The target is a Tsi6 domain-containing protein.

Target sequence: MYTDLEDNLTKKYYHEIVGKALLQAKEEYERSPDTPMNISFYNQLLDIKKTVIDHNEVYTKDEAYKKYPMAVMITRNFVAEEANIDYANMLKDIVWGISLYPTMIEE

Starting nanobody, numbered sequentially along the chain: EVQLVESGGRLVRTGGSLRLSCAASGFTDPIVRRGWFRQAPGKEREVVAMIIIDVGVTWHADSVKGRFTISRDNAKNTVYLQMNSLKPEDTAVYYCAAITFSGPSGHFQAYWGQGTQVTVSS

All structures and binding outcomes here are computed predictions, not measurements.

Q: How does binding shift, if at all, with the binder mutation V55D?

A: It is predicted to shift upward, and this variant becomes the working design. The starting nanobody cannot be placed reliably on the target. The new aspartate in CDR2 makes no consistent contact here, so contacts do not explain the gain.

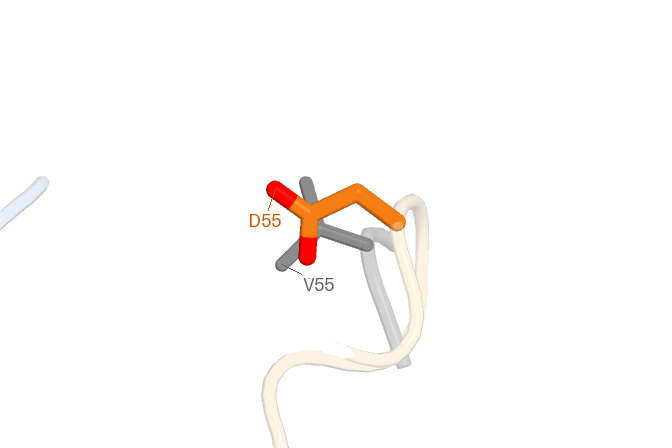
V55D, with the old side chain gray and the new one orange; target residues, otherwise blue, are too distant to be drawn. Here and below, any dashes link polar atoms that lie close in one sampled model; the discussion ignores those that don't recur across predictions.

Q: What would you expect G106P+F108E to do to binding strength?

A: Probably weaken it greatly. In the working design's CDR3, G106 makes a backbone hydrogen bond to target K92, while F108 rests against target T75, F78 and K92. The variant has no dependable placement. Proline may distort the loop, or glutamate may bury a charge, but the effects cannot be separated.

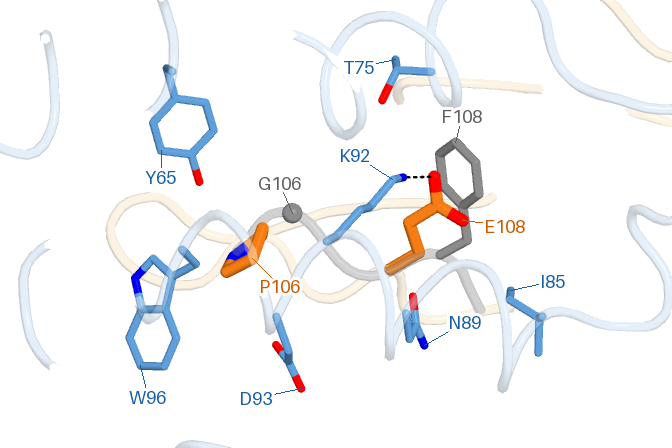
G106P+F108E, with target T75, N89, K92 and neighbours.

Q: How does Q109F affect the thermodynamic favourability of binding?

A: Predicted favourability goes down, so Q109 stays. This CDR3 glutamine has no lasting target contact, yet phenylalanine leaves the binding mode uncertain. The contacts offer no explanation.

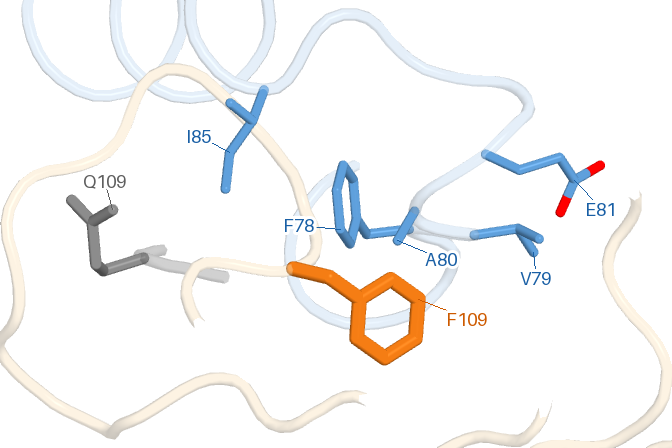
Q109F laid onto the working design's pose, near target F78, V79, A80 and I85.

Q: Does S105R improve complementarity with the target?

A: No, modelled binding worsens sharply. S105 in CDR3 nestles among target K92, D93 and W96 and hydrogen-bonds to D93. With arginine, no convincing complex forms. Its charge might suit D93, but it is probably too large for the space.

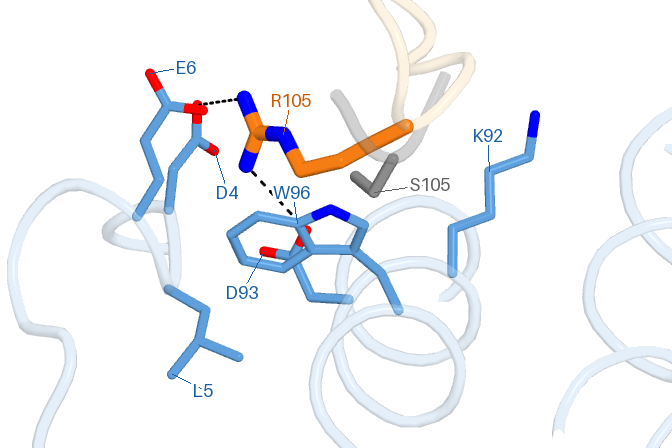
S105R, with target K92, D93, W96 and neighbours.

Q: Which way, if any, does R33D shift binding?

A: Far downward, by prediction. R33 in CDR1 hydrogen-bonds to the backbone of target T75, R76 and F78 and leans on F78. The aspartate variant finds no settled position, plausibly because a short acid cannot donate hydrogen bonds to backbone carbonyls.

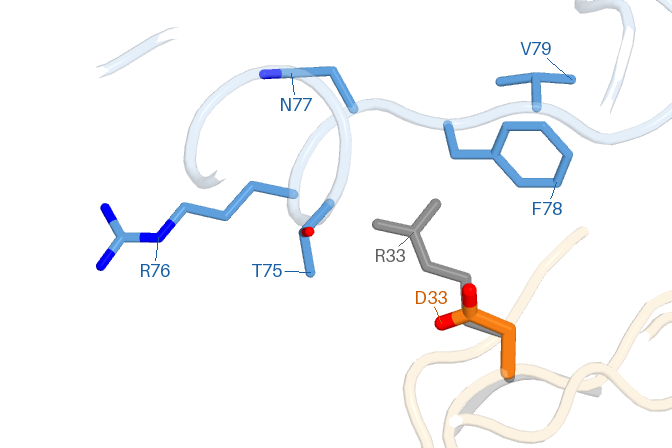
R33D laid onto the working design's pose, beside target T75 through V79.

Q: What should R33W do to the strength of binding?

A: Probably weaken it severely. Tryptophan offers bulk and a ring NH, but the nanobody's placement becomes unreliable. A rigid ring seems unable to reproduce arginine's spread of hydrogen bonds along the target backbone.

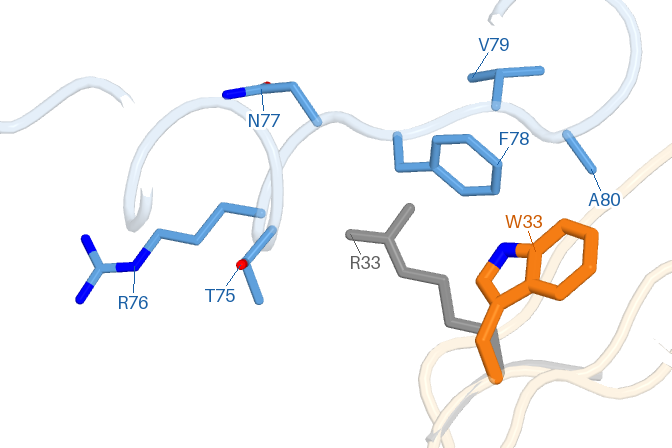
R33W laid onto the working design's pose, beside target T75 through A80.

Q: What happens to the favourability of binding with M50A?

A: It is computed to stay about the same, and the working design keeps M50. This CDR2 methionine only grazes target A80, and alanine makes no persistent contact, so there appears to be little to lose.

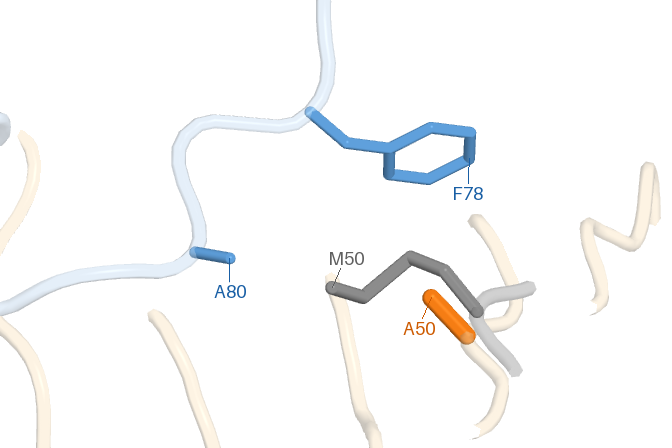
M50A, with target F78 and A80.

Q: Does R33L make the interface more complementary?

A: No, predicted binding is much worse. Leucine could in principle lie against target F78, but its side chain cannot hydrogen-bond, and no clear binding mode emerges. Hydrophobic contact alone seems insufficient here.

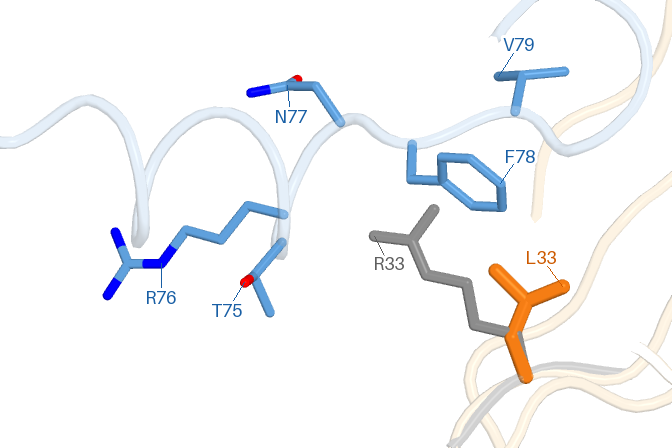
R33L laid onto the working design's pose, beside target T75 through V79.

Q: Does binding shift with R33Y?

A: It shifts steeply downward in the prediction, and R33 stays. Tyrosine supplies both a ring and a hydroxyl, yet the complex is again poorly defined. Together, these replacements suggest that the target backbone needs arginine's reach and its array of donors.

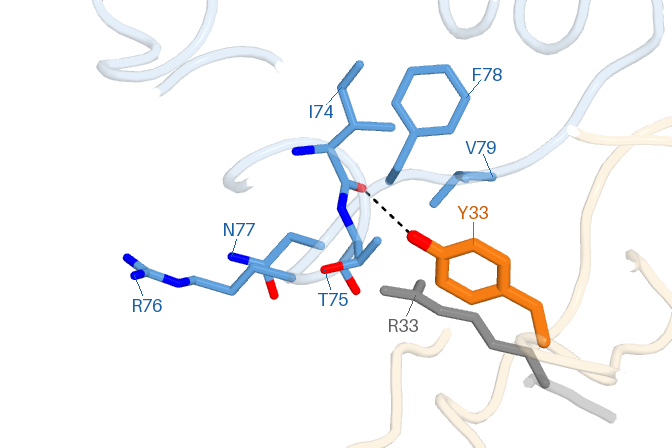
R33Y, with target I74 through V79.

Q: What do you expect S105N to do to binding strength?

A: Probably reduce it greatly. Asparagine is polar like serine, but serine's hydrogen bond to target D93 gives way to an uncertain placement. Taken with S105R, this suggests that even modest extra bulk is unwelcome.

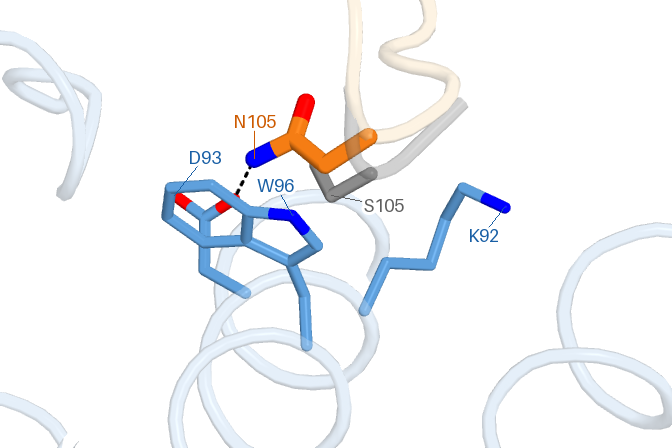
S105N, with target K92, D93 and W96.

Q: How is thermodynamic favourability affected by F108L?

A: It is predicted to go up, and F108L joins V55D in the working design. Leucine keeps the contact with target K92 and the backbone hydrogen bond to N89, while trading T75 and F78 for I85. Elsewhere, binder I52 now meets target R76, and binder R33 loses its bond to that residue's backbone. A smaller hydrophobic side chain may let the loops settle more comfortably.

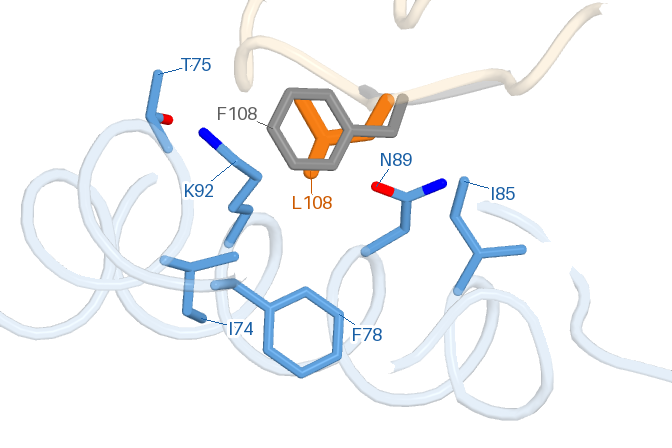
F108L, with target T75, F78, I85, N89 and K92.

Q: Does H107N improve the fit to the target?

A: No, computed binding worsens greatly. H107 in CDR3 lies against target D4, N89 and D93, hydrogen-bonding to D93 and the N89 backbone. The asparagine variant cannot be positioned with confidence, perhaps because an amide lacks the ring's shape and reach.

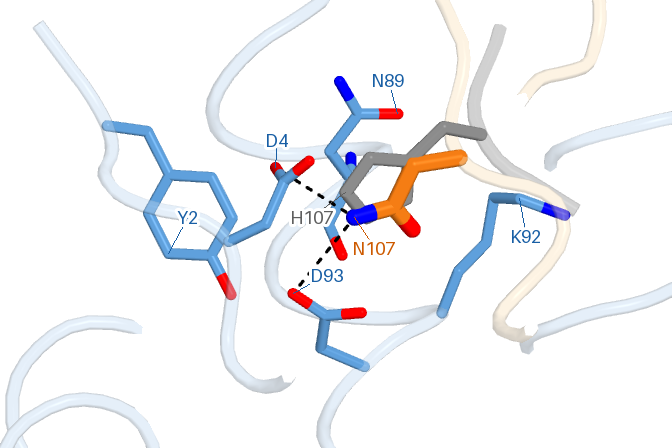
H107N, with target D4, N89, D93 and neighbours.

Q: How does binding shift, if at all, with H107F?

A: It is predicted to fall a long way, so H107 stays. Phenylalanine keeps a ring but cannot hydrogen-bond to target D93, and no reliable complex results. The site appears to need histidine's shape and polarity together.

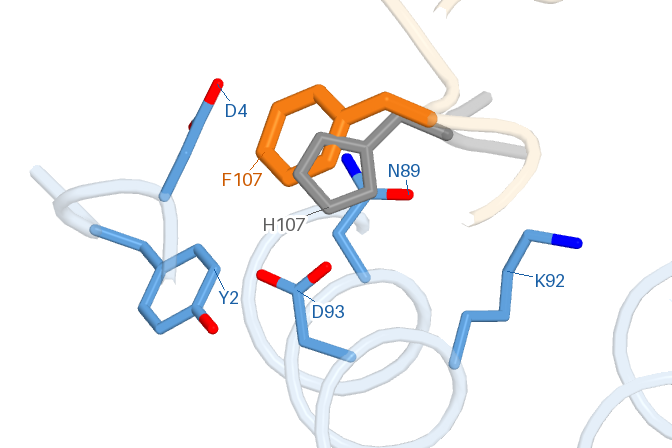
H107F, with target D4, N89, D93 and neighbours.

Q: What would D55N do to binding strength, if anything?

A: Probably weaken it, so D55 stays. In the current working design, D55 forms a salt bridge with target R76, which asparagine only brushes. Binder I52 also loses R76, although binder R33 and L108 gain contacts along target R76 to F78. Since aspartate and asparagine are similar in size, charge is the likely difference.

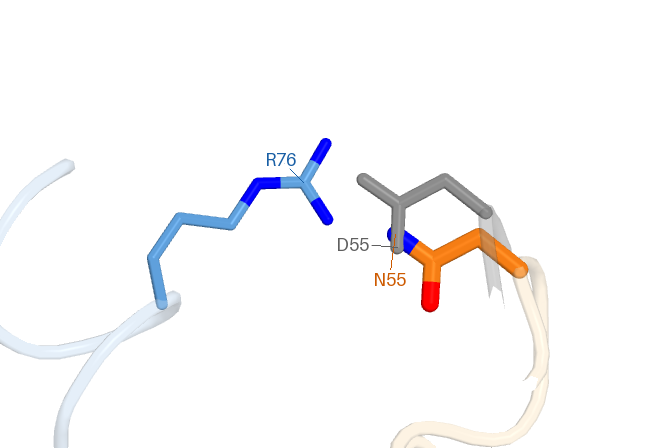
D55N, with target R76.

Q: How does P104M+G106E affect the favourability of binding?

A: Modelled favourability goes down, and neither mutation is kept. P104 in CDR3 sits against target E6 and W96, and the G106 backbone bonds to target K92. The variant's placement is uncertain. Proline and glycine may shape this turn, but either mutation could be responsible.

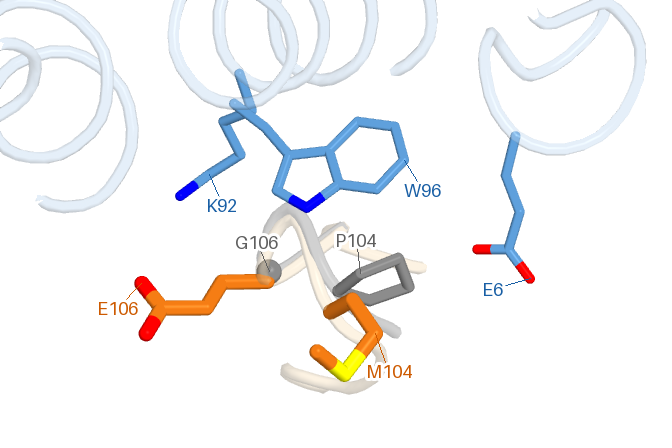
P104M+G106E, with target E6, K92 and W96.

Q: Does I52N+Q109R improve complementarity at the interface?

A: Yes, predicted binding improves greatly, and both mutations enter the working design. In CDR2, I52 simply rests against target R76, whereas N52 hydrogen-bonds to its backbone. R109, like the glutamine it replaces, only skims target I85.

Binder R33 moves a backbone hydrogen bond from target T75 to R76 and closes against R76 and N77. Meanwhile, binder H107 loses its bond to the target N89 backbone, and binder L108 leaves target I85. A better polar fit around R76 is plausible, but neither mutation is tested alone, so the credit belongs to the pair.

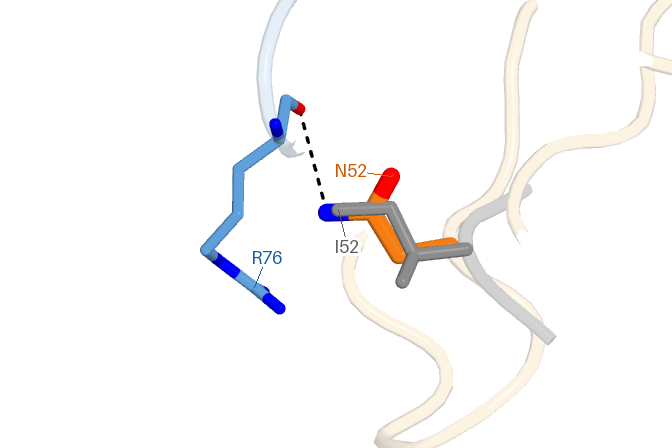
I52N, with target R76.

Q: Which way, if any, does binding shift with N52E?

A: Far downward in the prediction, so N52 stays. Glutamate loses the bond to the target R76 backbone and finds no stable partner. Binder R33 also loses its hold on R76 and its bond to the N77 backbone, regaining the bond to T75. An acid near arginine looks attractive, but this position seems to suit a shorter, neutral group that can pair with backbone.

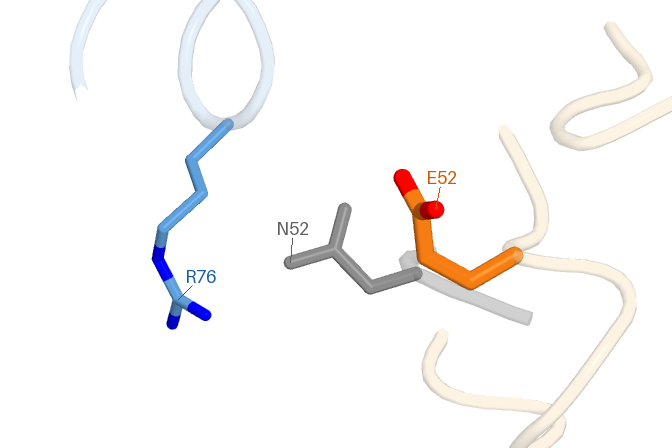
N52E, with target R76.

The best design overall is V55D+F108L+I52N+Q109R, predicted to bind far better than the start and with a confidently modelled interface.

Final sequence: EVQLVESGGRLVRTGGSLRLSCAASGFTDPIVRRGWFRQAPGKEREVVAMINIDDGVTWHADSVKGRFTISRDNAKNTVYLQMNSLKPEDTAVYYCAAITFSGPSGHLRAYWGQGTQVTVSS

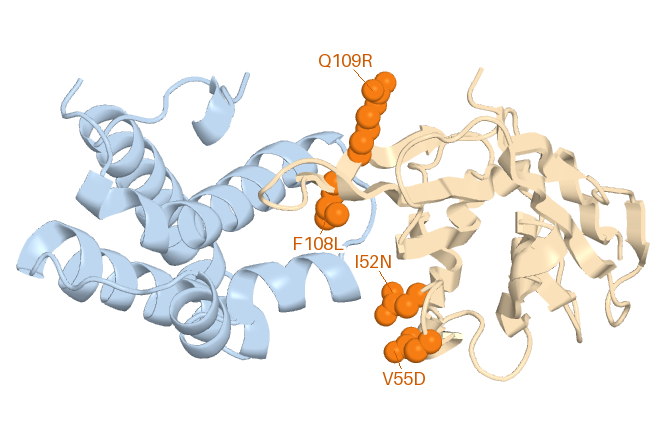
The whole final complex, with the target pale blue, the binder pale orange and side chains that differ from the start as orange spheres.

So what does this target want from a binder? Around target R76 to F78, the predictions favour partners for the backbone: arginine at binder position 33 and asparagine at 52, the latter introduced together with arginine at 109. They also favour negative charge facing the R76 side chain, supplied by binder D54 and D55. Alongside, binder F37, V47, I99, F101 and W112 cover target T75 and F78 to A80 with hydrophobic side chains, though no variant tests them.

Around target N89, K92, D93 and W96, the predictions favour a closely fitted CDR3. That means a small serine at 105 and a histidine at 107, both hydrogen-bonding to D93, and leucine over phenylalanine at 108. P104 and G106 look worth keeping, although they are changed only in paired mutations. M50 seems to matter little.

The predictions disfavour replacing R33 or H107, enlarging S105, neutralising D55, or placing glutamate at 52 or phenylalanine at 109.